Researcher: The target is a DUF3168 domain-containing protein from Rhodovulum, possibly just one domain of it.

Target sequence: MFASKAIRHAIADLLEAAEISVDTPAGRLPVTILRSPPSGGWVKDDALPGIYMYLRREEIRPASMTRSARTITMDLILEARGADAEDQLDDMQRAVERSIAASANLGGLVMEIRPVDAEIHLERGSVIFGARRLSWSVRVEVPRADPSL

Starting binder: ELREILKEMLKFFKKNIENPEQREQYKELKKKLKEAKTEEELRQVKFRLFLFSWMNGELAEQFKKLQ

Computed backbone of the complex, before any changes:
């Protein structure tokens, strides 16, 4: 499987297995996991809170005559809505970070996965729309002739 | 005012469409902006456009210029 695809699937499988949920005044809500950005660019209201992911950048460097070192920036987008959107995003971020940290480099699939950035966006009105972009640096080494994991 | 800013951002987005998925995103955003009747609906369009800018560096630069 191509390296970036394998990494996306491993993260999605990990987060689905974690059964992430958040507490709200209206009750406990499950968090929807999407393996890629939603078609059409909208997360439906009944799919919030939600997490989706995409590859933002891949840096390729030689590791040897026959192998490449790839440093991949993976973005996880957390979305929540409501008066308590910030609390929901905090709980989601904590759960994601704990899950990835406990995964032992995605079960040994990668050489390293670590958090490198968290960017916050809130759109305040009568309803708060909130998002966080969590960026992860992922390192792998693959054959130059076949960049598969 | 917000409507006009968002129209300008959508024109820039259109120029920078790179694949069919982005074209579908553009079409949906344009439809939502046209249908928006309230400030809250305009803020939803702004929110979506901003999140899309995280995936598109040219659009992200345009957001910085408009602030």
């Amino acid at each position: 499987m191509f390296a970036s695809k394998a990494i996306r699937h491993a993260i999605a499988d990990l987060l689905e297995a974690a059964e992430i949920s958040v507490d709200t005044p209206a009750g406990r809500l499950p968090v929807t996991i999407l393996r890629s950005p939603p078609s059409g660019g909208w997360v439906k209201d009944d799919a919030l809170p939600g997490i989706y992911m995409y590859l933002r950048r891949e840096e390729i460097r030689p590791a040897s005559m026959t192998r490449s070192a790839r440093t991949i920036t993976m973005d996880l987008i957390l979305e929540a809505r409501g008066a308590d959107a910030e609390d929901q995003l905090d709980d989601m971020q904590r759960a994601v970070e704990r899950s990835i940290a406990a995964s032992a480099n995605l079960g040994g699939l990668v050489m390293e996965i670590r958090p490198v950035d968290a960017e916050i966006h809130l759109e305040r009105g009568s309803v708060i729309f909130g998002a966080r972009r969590l960026s992860w640096s992922v390192r792998v080494e693959v054959p130059r002739a076949d960049p598969s994991l | 005012e917000l409507r006009e800013i968002l129209k300008e951002m959508l024109k820039f987005f259109k120029k920078n469409i790179e694949n069919p998925e982005q074209r579908e995103q553009y079409k949906e955003l344009k439809k939502k902006l046209k249908e928006a009747k309230t400030e809250e609906e305009l803020r939803q369009v702004k929110f979506r456009l901003f999140l899309f800018s995280w995936m598109n560096g040219e659009l992200a630069e345009q957001f910085k210029k408009l602030q």

What is the site like?

Modeller: Target strands carry Glu79, His121, Glu123, Phe129 and Ala131, flanked by loops bearing Trp42 and Ser126. The binder lies across them mainly with helix 3, helped by helix 2. All structures and binding effects here are computed, and only experiments could confirm them.

Researcher: What happens with p.Phe47Ile and p.Phe50Asn, in helix 3?

Modeller: A predicted loss against the start. Binder Phe47 spans target His121, Glu123 and Phe129 through Ala131, whereas isoleucine keeps only Phe129. Asn50 still meets target His121, but the pose shifts. The smaller side chains probably cover this surface less well.

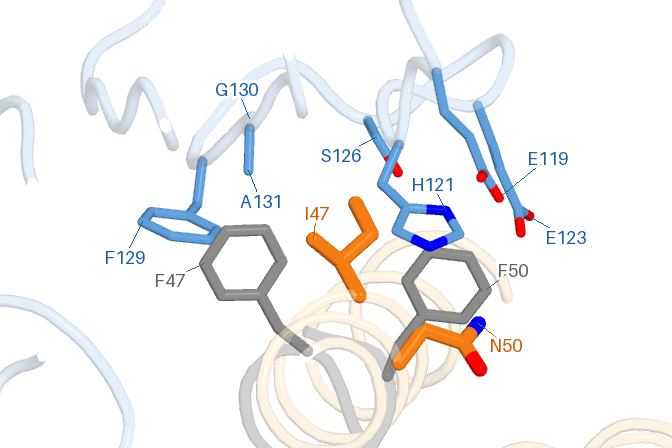
Substitutions p.Phe47Ile and p.Phe50Asn near target His121 and Phe129, with old side chains gray, new ones orange and target residues blue. Dashes in these pictures mark polar contacts in a single prediction; a bond that most other predictions lack is treated as absent in the text.

Researcher: And p.Glu40Thr, in the same helix?

Modeller: This is a predicted gain and becomes the running best. Threonine gives up a hydrogen bond to target Ser126, keeps Phe129 and adds Val127, while binder Glu39 takes over bonding to Ser126. A compact, partly nonpolar side chain plausibly suits these hydrophobic neighbours.

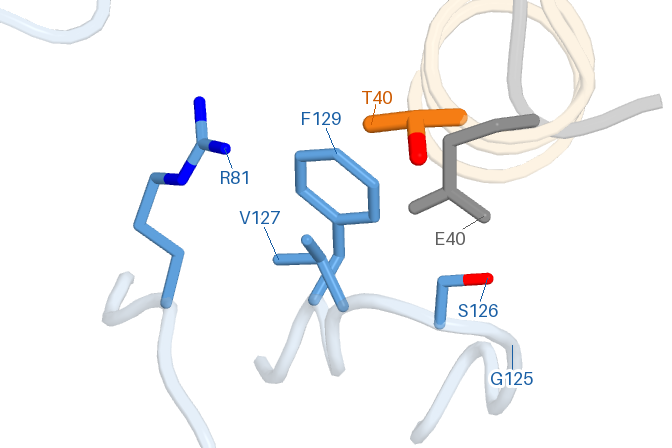
Substitution p.Glu40Thr beside target Ser126, Val127 and Phe129.

Researcher: How about p.Arg43His with p.Phe47His, both in helix 3?

Modeller: The pair brings a predicted loss. His43 hydrogen-bonds to target Glu123, replacing arginine's salt bridge. His47 bonds to target Glu79 but leaves His121 and Ala131, so the polar contact may not repay the reduced packing.

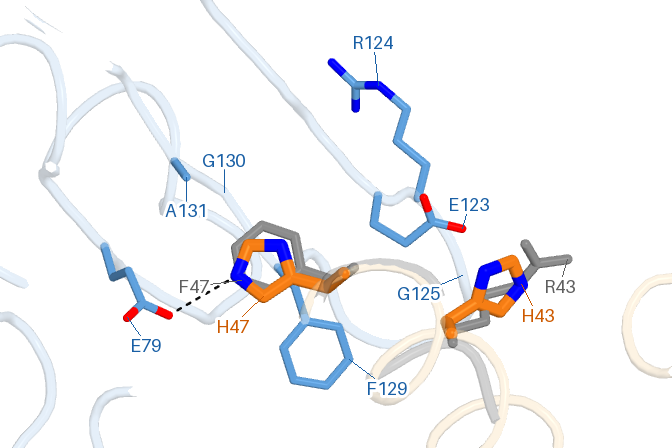
Substitutions p.Phe47His and p.Arg43His near target Glu79, Glu123 and Phe129.

Researcher: What do p.Glu39Trp and p.Val45Tyr do on that helix?

Modeller: They give a predicted loss. Trp39 drops the bond to target Ser126 and finds no lasting partner, while Tyr45 touches target Trp42, as valine does. Binder Arg43 also loses its salt bridge. The added bulk appears to buy nothing.

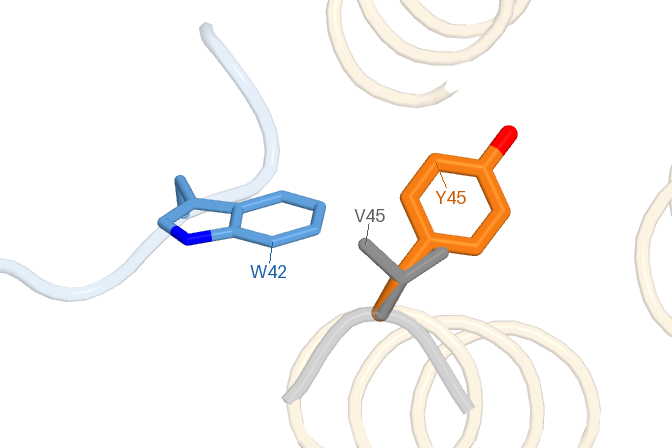
Substitution p.Val45Tyr beside target Trp42.

Researcher: Suppose we take p.Leu29Ile in helix 2 and p.Phe50Ile in helix 3?

Modeller: Both enter the running best, with a predicted gain. Ile29 still rests against target Trp42 and Ile50 against target His121, keeping nonpolar side chains beside those rings. With their partners unchanged, the contacts don't explain the improvement.

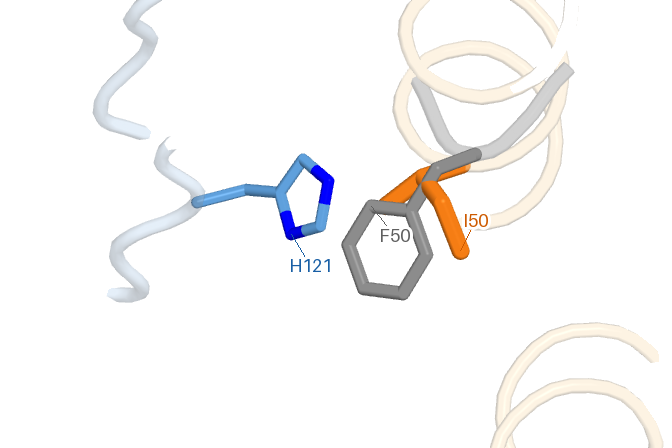
Substitution p.Phe50Ile beside target His121.

Researcher: What about p.Glu21Gln and p.Gln25Leu in helix 2, plus p.Phe47Leu?

Modeller: A loss is predicted. Position 21 loses its faint contact with target Pro37, and Leu25 settles against target Gly41. Leu47 only grazes the strand surface that phenylalanine covers, a likely cause, though not isolated here.

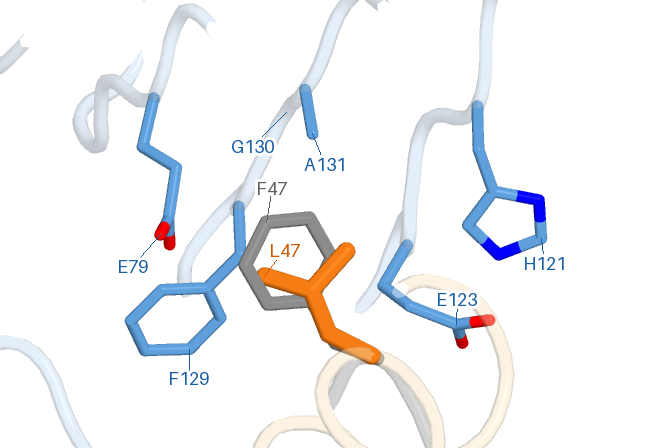
Substitution p.Phe47Leu near target Glu79, His121, Phe129 and Ala131.

Researcher: How does the candidate with p.Glu39Lys and p.Phe47Arg fare?

Modeller: It shows a large predicted loss. Lys39 forfeits the bond to target Ser126. Arg47 forms salt bridges with target Asp45 and Glu79 but keeps only Phe129 of its former packing, and binder Thr40 loses its hydrophobic partners. Charge pairing seems a poor replacement for that coverage.

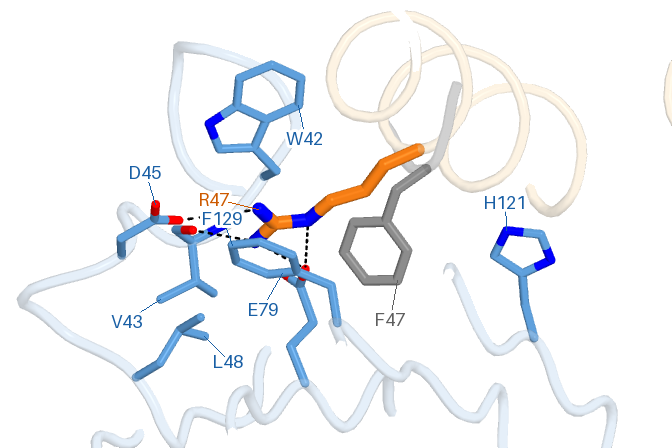
Substitution p.Phe47Arg near target Asp45, Glu79 and Phe129.

Researcher: And p.Arg43His alone?

Modeller: Predicted binding is essentially unchanged, so Arg43 stays. Histidine trades the salt bridge to target Glu123 for a hydrogen bond, releases the Arg124 backbone and touches Gly125. That tolerance points to His47 as the liability in the earlier pair, although the background differs.

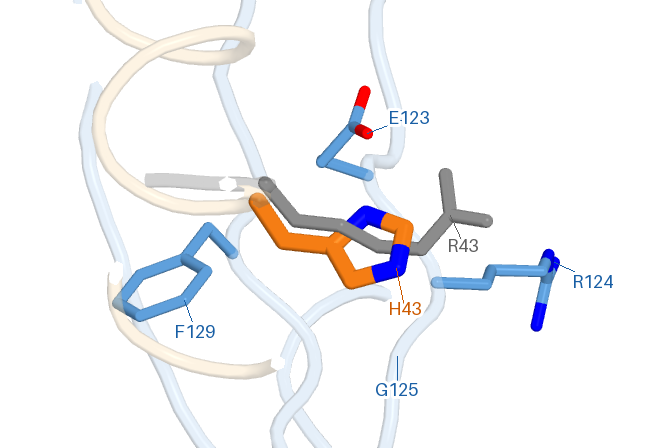
Substitution p.Arg43His near target Glu123, Arg124 and Gly125.

Researcher: What comes of p.Arg43Glu with p.Lys46Arg, a helical turn apart?

Modeller: A predicted loss. Arg46 preserves lysine's salt bridge to target Glu123, but Glu43 leaves that residue and hydrogen-bonds to target Ser126. Placing an acid near Glu123 may be unfavorable.

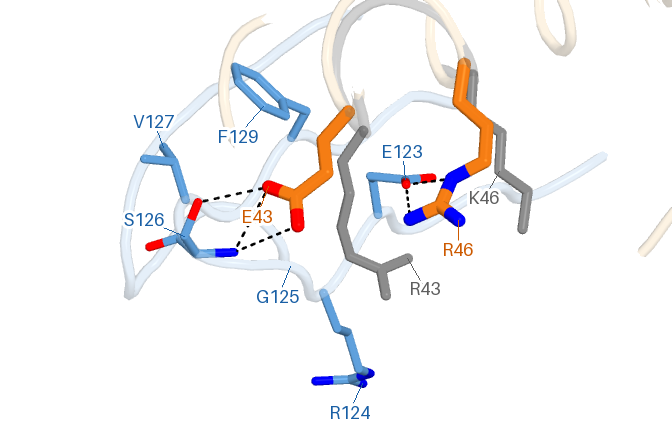
Substitutions p.Arg43Glu and p.Lys46Arg near target Glu123 and Ser126.

Researcher: Take p.Arg43His, p.Phe47His and p.Arg48Lys together, all in helix 3.

Modeller: The result is a predicted loss. The histidines bond to target Glu123 and Glu79 again, with His47 missing His121. Lys48 keeps target Trp42 but lacks arginine's salt bridge to Glu79, perhaps because it is shorter.

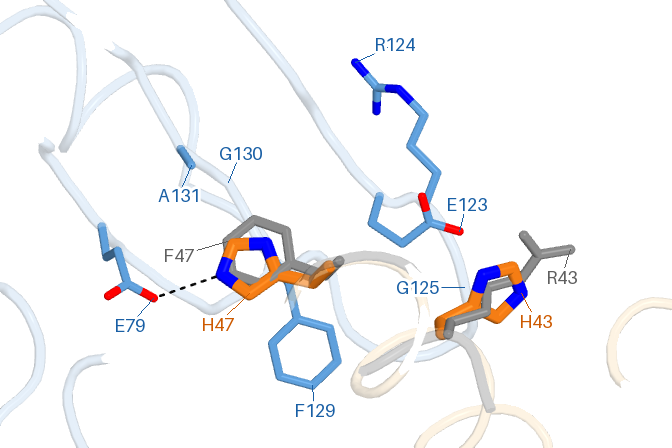
Substitutions p.Phe47His and p.Arg43His near target Glu79, Glu123 and Ala131.

Researcher: How about p.Glu24Tyr in helix 2, with p.Arg43Met and p.Gln44Ser in helix 3?

Modeller: Together they produce a predicted loss. Tyr24 makes firmer contact with target Gly40, but Met43 lies against target Glu123 without a polar bond. Ser44 touches target Phe129 alone, whereas the longer glutamine also reaches Trp42. Either missing interaction could matter.

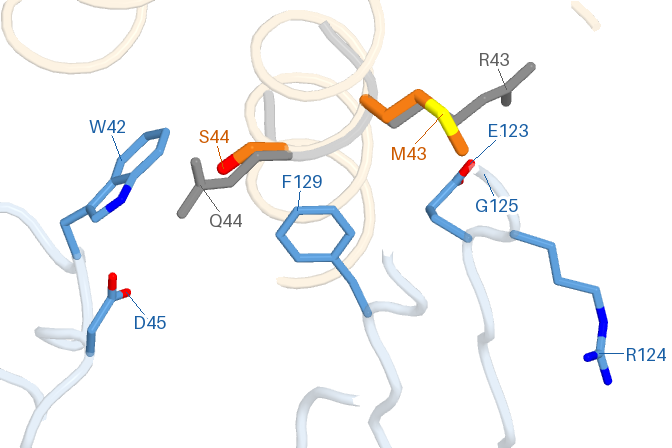
Substitutions p.Arg43Met and p.Gln44Ser near target Trp42, Glu123 and Phe129.

Researcher: What does p.Ile50Tyr do?

Modeller: It makes no appreciable predicted difference, and Ile50 remains. Tyrosine meets target His121 just as isoleucine does, suggesting that this position accepts either an aromatic or an aliphatic side chain.

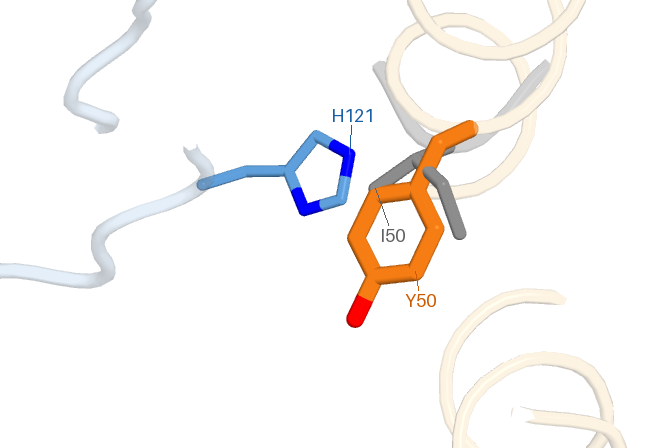
Substitution p.Ile50Tyr beside target His121.

Researcher: And p.Thr40Leu alongside p.Arg43His and p.Phe47His?

Modeller: That combination is a predicted loss. Leu40 retains threonine's partners, target Val127 and Phe129, and His43 bonds to Glu123. His47 bonds to target Glu79 but leaves His121 and Ala131, making it the likeliest cause.

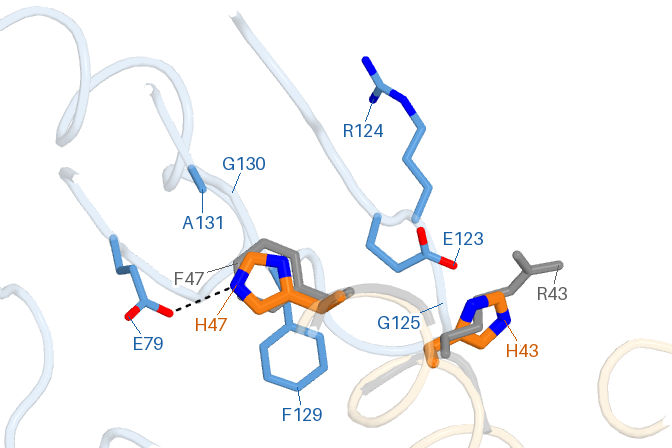
Substitutions p.Phe47His and p.Arg43His near target Glu79, Glu123 and Gly130.

Researcher: What about p.Glu24His with p.Glu39Ser?

Modeller: The prediction stays about level, and neither is kept. His24 sits closer against target Gly40 than glutamate does. Ser39 loses the bond to target Ser126, and binder Arg43 its salt bridge, so neither interaction looks indispensable.

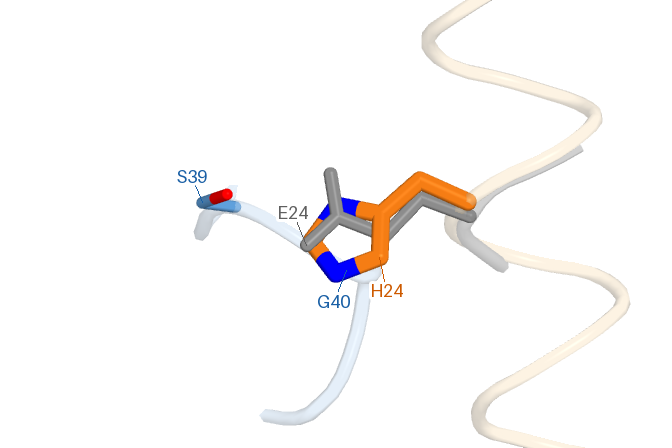
Substitution p.Glu24His near target Ser39 and Gly40.

Researcher: How do p.Met55Gln in helix 3 and p.Gly57Asp in helix 4 fare?

Modeller: They yield a predicted gain and join the running best. Gln55 keeps methionine's contact with target Tyr54. Asp57 forms a salt bridge with target Arg56, where glycine has no stable partner. That charge pair is a plausible reason, though neither substitution appears alone.

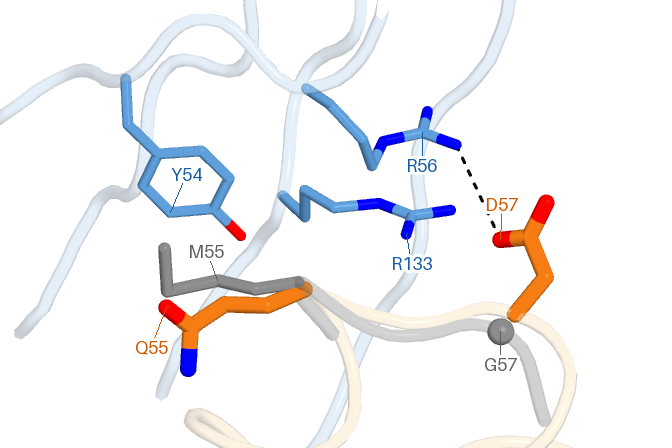
Substitutions p.Met55Gln and p.Gly57Asp near target Tyr54 and Arg56.

Researcher: And p.Glu28Tyr in helix 2, with p.Leu51Val and p.Phe52Asn in helix 3?

Modeller: A predicted gain, and all are carried forward. Tyr28 leans on target Gly40 and Trp42, which glutamate only brushes. Val51 keeps target Ala131 but leaves Glu79, and Asn52 replaces phenylalanine's packing with a hydrogen bond to the target Gly41 backbone. Glycine leaves backbone accessible, so a better fit to this loop may contribute.

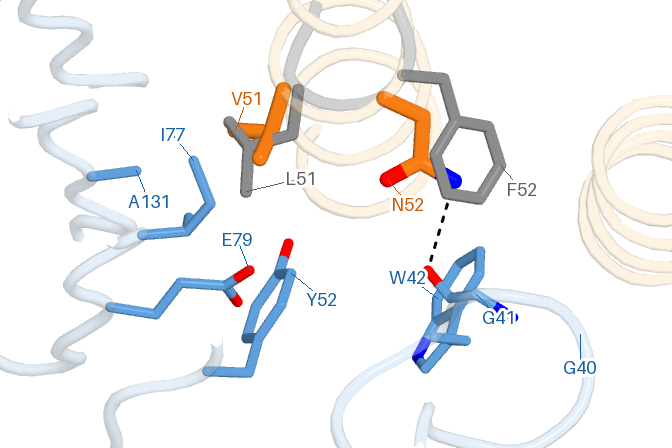
Substitutions p.Leu51Val and p.Phe52Asn near target Gly41, Glu79 and Ala131.

Researcher: What happens with p.Ile5Lys in helix 1 and p.Gln25Asn in helix 2?

Modeller: Predicted binding holds steady, so neither is adopted. Position 5 makes no lasting target contact either way. Asn25 keeps glutamine's partners, target Gly40 and Gly41, and adds backbone hydrogen bonds, while binder Val51 loses target Ala131. These effects may cancel.

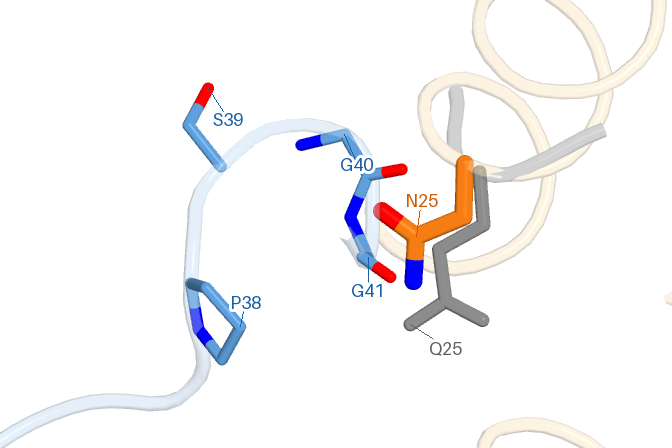
Substitution p.Gln25Asn beside target Gly40 and Gly41.

Researcher: Which design is best overall?

Modeller: The one carrying p.Glu28Tyr, p.Leu29Ile, p.Glu40Thr, p.Phe50Ile, p.Leu51Val, p.Phe52Asn, p.Met55Gln and p.Gly57Asp. It shows a large predicted gain over the start, with a confidently modelled interface.

Its sequence is: ELREILKEMLKFFKKNIENPEQREQYKYIKKKLKEAKTETELRQVKFRLIVNSWQNDELAEQFKKLQ

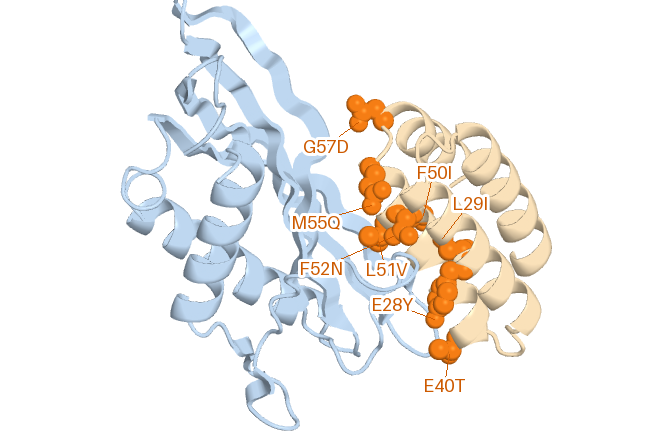
The final complex, with the target pale blue, the binder pale orange and side chains that differ from the start as orange spheres.

Researcher: So what does this target want from a binder?

Modeller: The predictions favor broad aromatic coverage of the strands. Binder Phe47 supplies it, beside Ile50 or tyrosine at target His121. Binder Trp54, never varied, covers target Glu119 through His121 and Ala131 through Arg133. Compact Thr40, the only gain from a lone substitution, suits target Val127 and Phe129.

Around that core, the favored design places binder Tyr28, Ile29 and Gln44 against target Trp42, and the amide of Asn52 at the target Gly41 backbone. Charges are complementary: binder Arg43 and Lys46 face target Glu123, binder Arg48 meets Glu79, and binder Asp57 meets Arg56. Histidine also serves at 43.

Above all, the predictions argue against aliphatic, polar or charged replacements for Phe47: every such candidate gives a predicted loss, though always with other substitutions. More tentatively, they disfavor an acid at 43 and shorter side chains at 44 and 48.